# A nanobody interface with a bacterial divalent cation tolerance protein

## The starting interface

The starting design is a nanobody (VHH) that lies across helices, strands and loops of its target, a bacterial divalent cation tolerance protein.

Starting design: QLQLVESGGGLVQPGGSLRLSCEASGFTVSTNNMGWYRQAPGKQRELVAYILKIGVTDYADSVKGRFTISRDNAKNTVYLQMNSLRPEDTAIYYCAKLVMFFPRIEPDYWGKGTPVTVSS

Target: MTAIAVVTTVGSKKEARTMARALVEAKLAACAQISRIESVYAWKGRIEHGKEYRLLFKTTAEQYDAVESAIRGLHSYELPAIHAFAFERVSAPYADWIESSTR

Folding the sequences together gives this model.
Amino acid sequence: MTAIAVVTTVGSKKEARTMARALVEAKLAACAQISRIESVYAWKGRIEHGKEYRLLFKTTAEQYDAVESAIRGLHSYELPAIHAFAFERVSAPYADWIESSTR
Amino acid sequence: QLQLVESGGGLVQPGGSLRLSCEASGFTVSTNNMGWYRQAPGKQRELVAYILKIGVTDYADSVKGRFTISRDNAKNTVYLQMNSLRPEDTAIYYCAKLVMFFPRIEPDYWGKGTPVTVSS
């Protein structure tokens, strides 16, 4: 059992929706969840605020490198945030569905 | 060596249309974010449209609904179709290769520009 969530952030809703569709259609992820977020960051010596979209891809640890590579190939940011979480606990039927829905 | 060459500018009457072209060399348009900026006399350069490498586009409010950015990956070319032109669209138009760091857009490389004049 190796279900994980892979997270990235993009600057627009259109990009988020397009990336989510691409990875799910390629069976790199079982599903993608999109949420609007607010970001606070330093830029050229000032604290800036921005609106972004967070994508969470439900996938397997075996697919991580392929998922990261696909995200990098599609992502508009020069340095995209890409990271993964393992599920400490996950219901078995849900984990089975994630596994059967990915390559 | 990277190059961006704009063309298609000129003099046009209000309400008219122009299509700007930007031919890129030294890099691939389809794997980069690309944009169009303009600079009116006495003003700062402003972003008017961009196309991300994934194909998503967006526009400045002042041109939304009138301008369309597109690309032809086989010709390594970016276009700006400008319809319903107004005198305030008079500017030098620049093609740019863009980098995005966090949600900020920065030009990495500029073309030489193509002038557009909208007057009766």
């Amino acid at each position: 059992m190796t279900a994980i969530a892979v997270v990235t952030t993009v600057g627009s809703k259109k990009e988020a929706r397009t990336m989510a569709r691409a990875l799910v259609e390629a069976k790199l992820a079982a599903c993608a969840q999109i949420s609007r977020i607010e970001s606070v960051y330093a830029w050229k010596g000032r604290i800036e605020h921005g609106k972004e979209y967070r994508l969470l891809f439900k996938t397997t640890a075996e697919q991580y490198d392929a998922v990261e590579s696909a995200i990098r190939g599609l992502h508009s940011y020069e340095l995209p945030a890409i990271h993964a979480f393992a599920f400490e606990r996950v219901s078995a039927p849900y984990a089975d569905w994630i596994e059967s829905s990915t390559r | 060596q990277l190059q961006l060459v704009e063309s298609g500018g000129g003099l046009v009457q209000p309400g008219g249309s122009l299509r700007l072209s930007c031919e890129a060399s030294g890099f691939t348009v389809s794997t980069n974010n690309m944009g169009w900026y303009r600079q009116a006399p006495g003003k700062q350069r402003e972003l008017v449209a961009y196309i991300l490498k994934i194909g998503v586009t967006d526009y400045a409010d002042s041109v939304k609904g009138r301008f369309t950015i597109s690309r032809d990956n086989a010709k390594n070319t970016v276009y700006l179709q400008m319809n319903s032109l107004r005198p305030e669209d008079t500017a030098i138009y620049y093609c740019a290769k863009l980098v995005m760091f966090f949600p900020r857009i920065e030009p990495d490389y500029w073309g030489k520009g193509t002038p557009v004049t909208v007057s009766s």

All structures and binding outcomes here are computed, and none has been measured. Numbering runs sequentially along each chain and follows no antibody scheme.

The binder's CDR2 faces the helices. Its Leu52, Ile54 and Val56 cover a surface that includes target Glu15, Thr18, Met19 and Leu74, while its Lys53 hydrogen-bonds to the backbone of target Arg72 and His75. Binder Asn33 in CDR1 and Val99 and Met100 in CDR3 meet the target loop from Ser76 to Glu78. Further along, CDR3 reaches target Tyr41 and Trp43, and its Arg104 and Glu106 form salt bridges with target Glu48 and Lys44, respectively.

Each variant is made from, and compared with, the best design so far, called the template.

## CDR3 and the target's strands

Carrying I54L, F102M and R104F, the binder forms a weaker predicted interaction than the template. The variant cannot be placed reliably. Phenylalanine cannot reproduce the salt bridge from binder Arg104 to target Glu48, but any of the substitutions could be responsible.

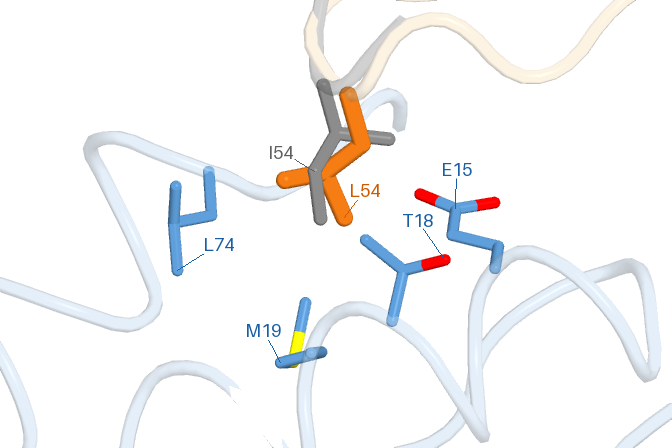
I54L beside target Glu15, Thr18, Met19 and Leu74, with the old side chain gray, the new one orange and target residues blue. Here and below, any dashes link polar atoms that lie close in one sampled model; the description keeps to bonds found in a majority of the models.

The R104H variant's predicted affinity increases, and it becomes the template. Histidine gives up the salt bridge but rests against target Tyr41, Trp43 and Glu48 and adds a hydrogen bond to Tyr41. A compact polar ring apparently suits this aromatic patch better than a long, flexible cation.

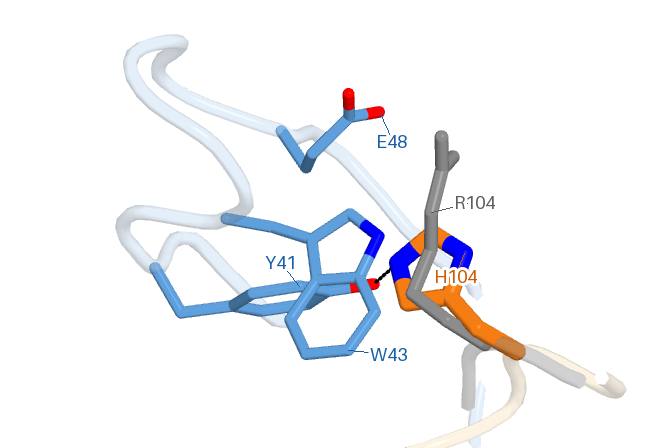
R104H with target Tyr41, Trp43 and Glu48.

Should N33T, F101D and E106G be adopted, the target is expected to be held far more weakly. No dependable pose emerges. Aspartate puts a charge where binder Phe101 lay against target Trp43 and acidic Glu78, a plausible penalty, although the other substitutions also alter contact residues.

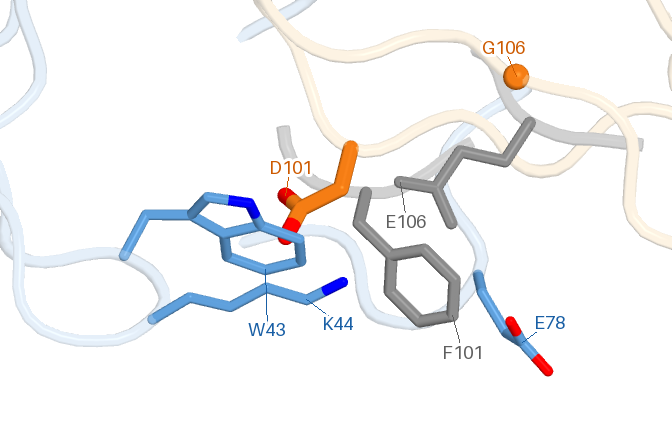
F101D and E106G with target Trp43, Lys44 and Glu78.

## The helix end and its adjoining loop

With K53Y, the modelled interaction is far weaker than the template's, and the binder's position becomes uncertain. Binder Lys53 bonds to the backbone of target Arg72 and His75 where a helix ends. Exposed carbonyls at such sites welcome a positive hydrogen-bond donor, which a bulky, neutral ring probably cannot replace.

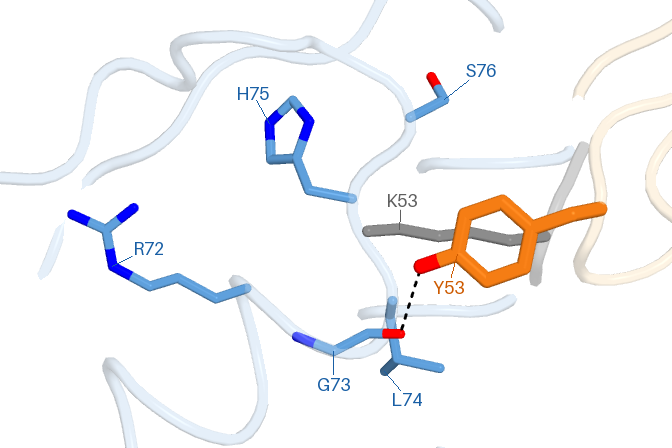
K53Y beside target Arg72 through Ser76.

The M100I variant's predicted affinity is roughly maintained, and the template stays. Isoleucine keeps the packing on target Ser76 and Tyr77 and the main-chain hydrogen bond with Glu78. Nearby, binder Phe102 gains a backbone hydrogen bond to target Tyr41 as binder His104 loses its hold on that residue, shifts that may cancel.

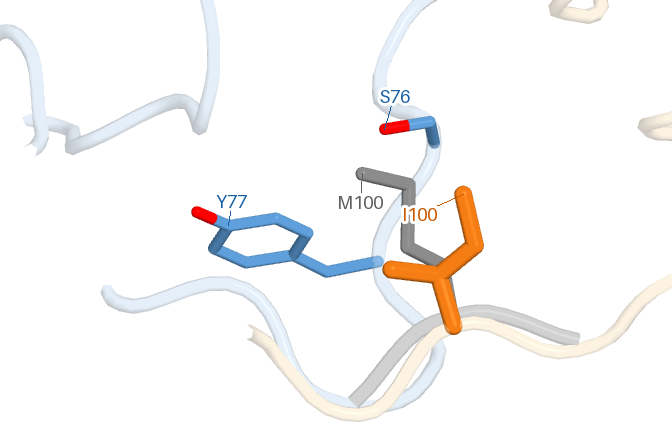
M100I with target Ser76 and Tyr77.

Adopting K53S and V56H is predicted to loosen the hold on the target greatly, and no credible pose results. Serine is probably too short to make lysine's backbone bonds, though histidine may also fit poorly where binder Val56 met target Lys14.

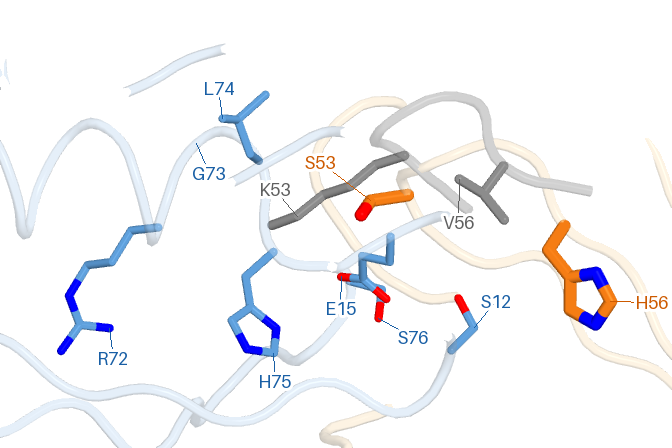
K53S and V56H with target Ser12, Glu15 and Arg72 through Ser76.

## The helical face and the Tyr41 patch

Carrying I54M, M100I and F102K, the binder forms a stronger predicted interaction, and all three substitutions enter the template. Binder Lys102 still lies against target Tyr41, adding a backbone hydrogen bond to it and a salt bridge to target Glu52. Binder Met54 trades target Met19 for Glu15 while keeping Thr18 and Leu74. Since M100I alone changes little, the gain probably involves one or both of its companions.

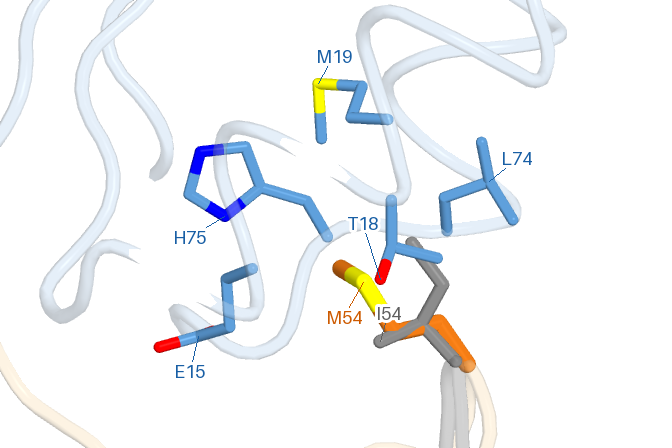
I54M with target Glu15, Thr18, Met19 and Leu74.

The computed affinity of the T57Y and H104V variant decreases. Binder position 57 keeps its backbone hydrogen bond to target Lys14. Binder Val104, however, touches only target Trp43, losing Tyr41 and Glu48, which makes this small nonpolar side chain the likelier cause.

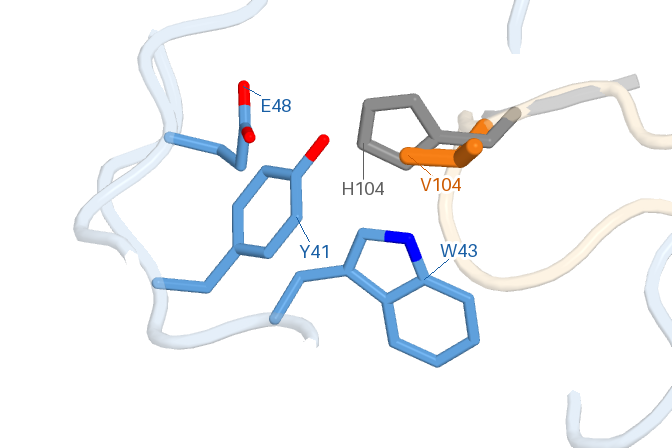
H104V with target Tyr41, Trp43 and Glu48.

Should K53T and M54V be adopted, the predicted hold on the target will be far weaker. Threonine bonds to the backbone of target Leu74 and His75 but misses Arg72, and valine no longer reaches target Glu15. Binder Val56 and Thr57 also lose contacts, suggesting that the shorter side chains unsettle CDR2 more broadly.

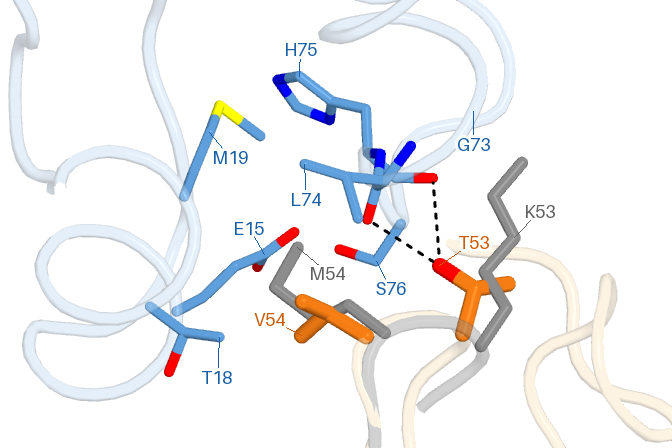
K53T and M54V with target Glu15, Thr18, Leu74 and His75.

With K102R, the modelled interaction about matches that of the template, which keeps its lysine. Arginine preserves the contacts with target Tyr41 and exchanges the Glu52 salt bridge for packing on target Tyr77, apparently an even trade.

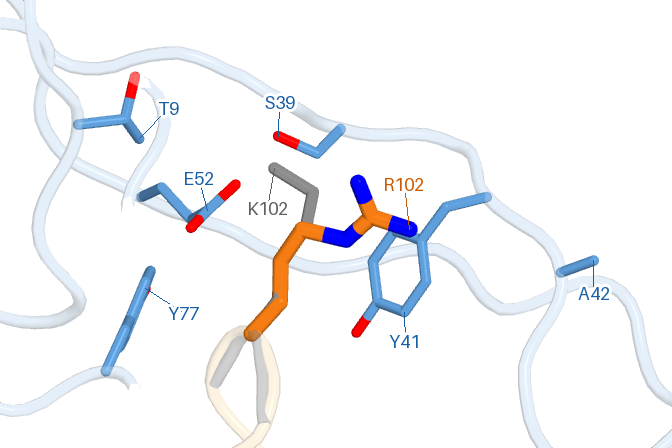
K102R with target Tyr41, Glu52 and Tyr77.

For the V56K, V99Y and E106Y variant, predicted affinity falls steeply. Binder Lys56 leaves target Glu15 and Thr18 and sits by Ser12 and Lys14, where like charges may repel, and binder Thr57 loses its backbone bond. Binder Tyr99 still meets target Glu78, while Tyr106 swaps the salt bridge with target Lys44 for packing and a hydrogen bond on Trp43. These effects cannot be separated.

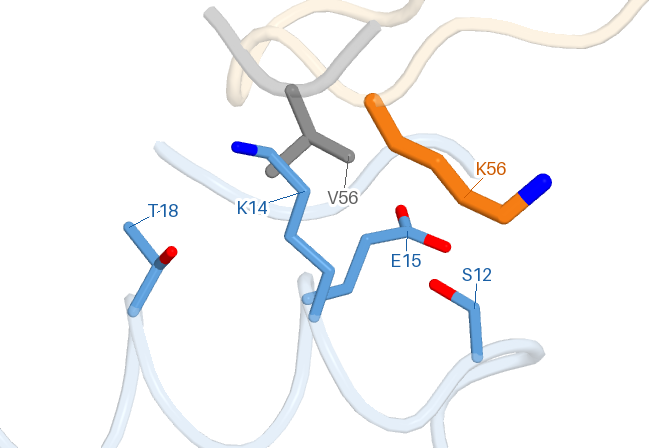
V56K with target Ser12, Lys14, Glu15 and Thr18.

If L52T is adopted, the target is expected to be held more weakly. Threonine retains leucine's contacts with target Glu15 and Ser76 and even hydrogen-bonds to Glu15, although binder Val56 slips off target Thr18. The contacts do not clearly explain the loss; leucine's larger nonpolar surface may be worth more than the added bond.

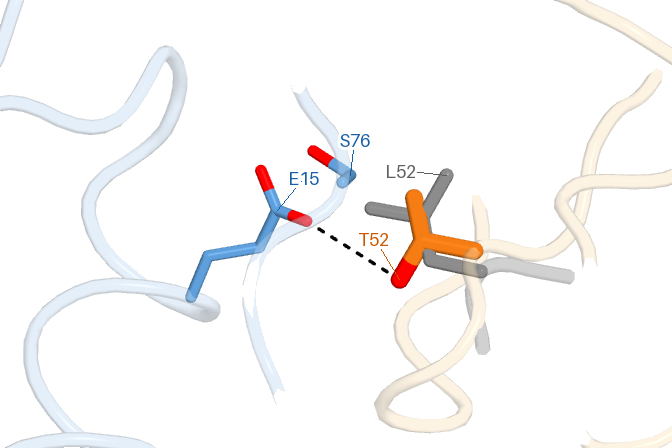
L52T with target Glu15 and Ser76.

## The Ser76 loop of the target and its flanks

Carrying I100F, F101D and P103Y, the binder forms a far weaker predicted interaction and has no trustworthy pose. The replaced residues pack against target Trp43 and Ser76 through Glu78. Larger rings may crowd this surface, and aspartate again risks repelling Glu78.

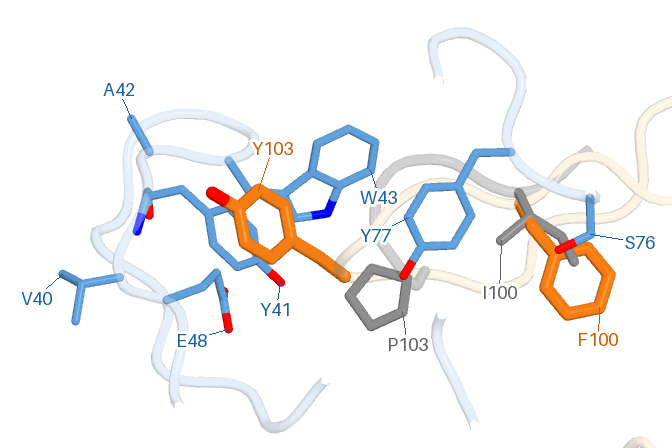
P103Y and I100F, laid onto the template's pose, with target Tyr41, Trp43, Ser76 and Tyr77.

The K53L and V56L variant's modelled affinity decreases. Binder Leu53 touches target Leu74, but its side chain cannot hydrogen-bond to the helix end, and binder Leu56 lacks valine's contact with target Thr18. Binder Lys102 also loses its backbone bond to target Tyr41. The missing polar contacts plausibly contribute.

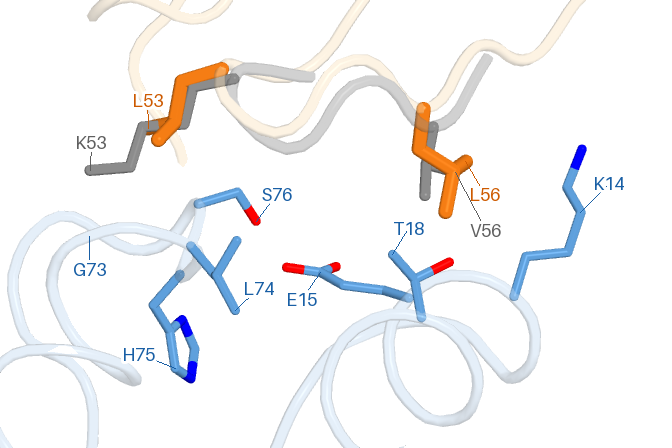
K53L and V56L with target Lys14, Glu15, Thr18, Leu74 and His75.

Adopting N33M, K102N and P103T is predicted to weaken the hold greatly. Methionine loses asparagine's hydrogen bond to the target Ser76 backbone and finds no lasting contact, while binder Asn102 forfeits the salt bridge to target Glu52. New hydrogen bonds from binder Asn102 and Thr103, to target Tyr77 and Tyr41 respectively, seem not to compensate.

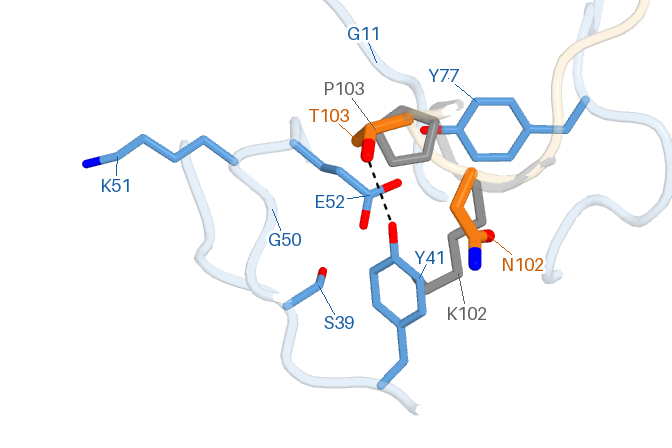
K102N and P103T with target Tyr41, Gly50, Glu52 and Tyr77.

With M54I, K102R and H104G, the computed interaction is weaker than the template's. Binder Ile54 resumes its original contacts, Arg102 merely leans on target Tyr41, and Gly104 loses all that histidine supplied. Because K102R alone is about neutral, the missing ring or the reversion at position 54 is the more probable cause.

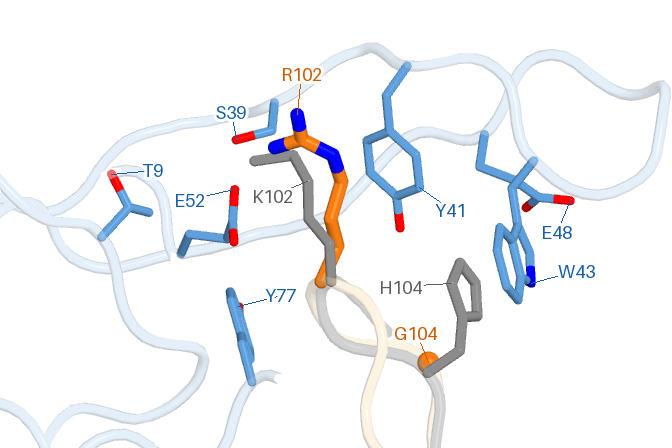
K102R and H104G with target Tyr41, Trp43, Glu48 and Glu52.

The N33Q and E106V variant's predicted affinity is essentially maintained, so the template is unchanged. Glutamine, also an amide, preserves the bond to the target Ser76 backbone. Valine packs against target Trp43 in place of the Lys44 salt bridge, suggesting that this bridge is replaceable.

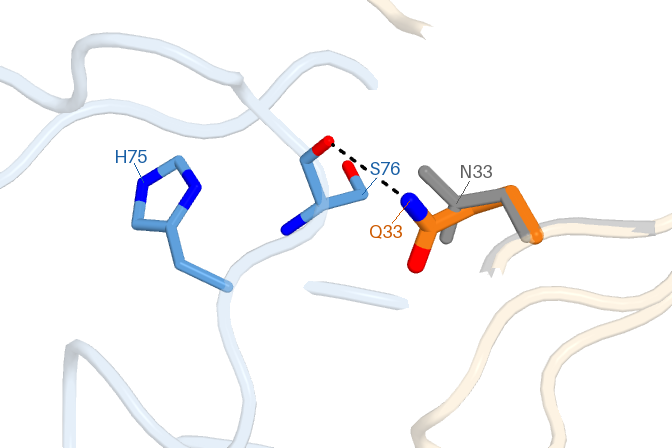
N33Q with target His75 and Ser76.

Should P103R and D108S be adopted, the target is expected to be held more tightly, and both join the template. Binder Arg103 rests on target Gly50, whereas proline met Tyr77, and position 108 makes no stable contact before or after. Binder Val56, Phe101 and Lys102 lose some interactions, so contacts do not explain the gain. Both substitutions make CDR3 more positive, which may suit the target's nearby glutamates.

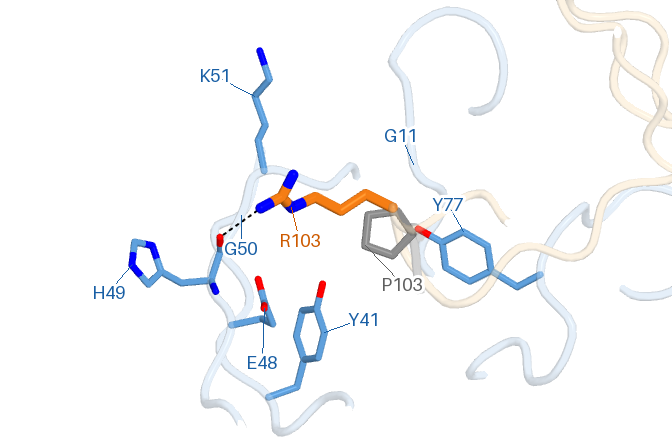
P103R with target Tyr41, Glu48, Gly50 and Tyr77.

Carrying L52F, K53D and F101Y, the binder forms a far weaker predicted interaction and cannot be positioned with confidence. Aspartate reverses the charge facing the backbone of target Arg72 and His75, which is probably unfavorable, though the enlarged side chains at binder positions 52 and 101 may add to the loss.

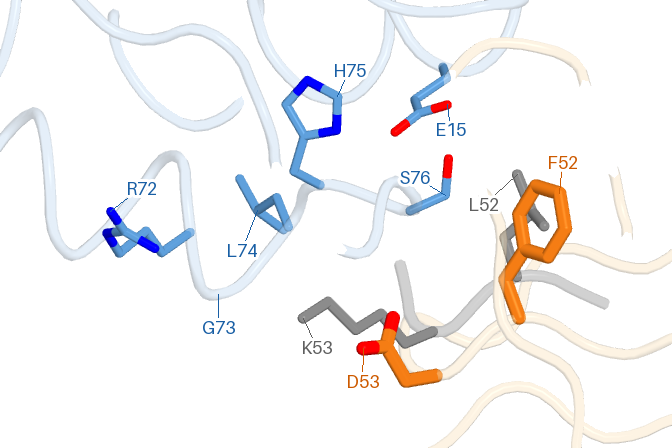
K53D and L52F with target Glu15 and Arg72 through Ser76.

## The whole interface

The best design combines I54M, M100I, F102K, P103R, R104H and D108S. It is predicted to bind far better than the starting design, and its interface is modelled with moderate confidence.

Final design: QLQLVESGGGLVQPGGSLRLSCEASGFTVSTNNMGWYRQAPGKQRELVAYILKMGVTDYADSVKGRFTISRDNAKNTVYLQMNSLRPEDTAIYYCAKLVIFKRHIEPSYWGKGTPVTVSS

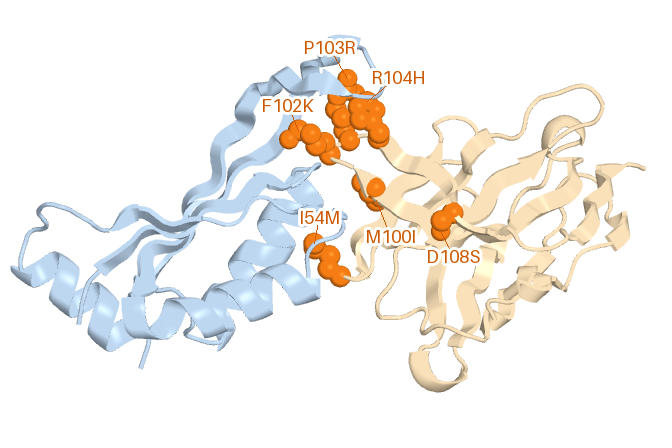
The final complex, with the target pale blue, the binder pale orange and side chains that differ from the start as orange spheres.

On the helical side, the predictions favor lysine at binder position 53, bonded to the backbone of target Arg72 and His75. Every variant replacing it fares worse, although only K53Y isolates the position. Around it they favor aliphatic packing: leucine over threonine at 52 and, on evidence from combined substitutions, methionine at 54 and valine at 56.

Along the target loop, they favor an amide at binder position 33 to reach the Ser76 backbone, and accept methionine or isoleucine at 100, whose main chain pairs with target Glu78. Over the strands, the clearest preference is histidine at 104, against target Tyr41 and Trp43. The favored designs also keep phenylalanine at 101, accept lysine or arginine at 102 and carry a more positive CDR3.

The changes to avoid, by these predictions, are acidic residues at binder positions 53 or 101, small nonpolar residues at 104 and larger side chains at 56, though each appears only alongside other substitutions.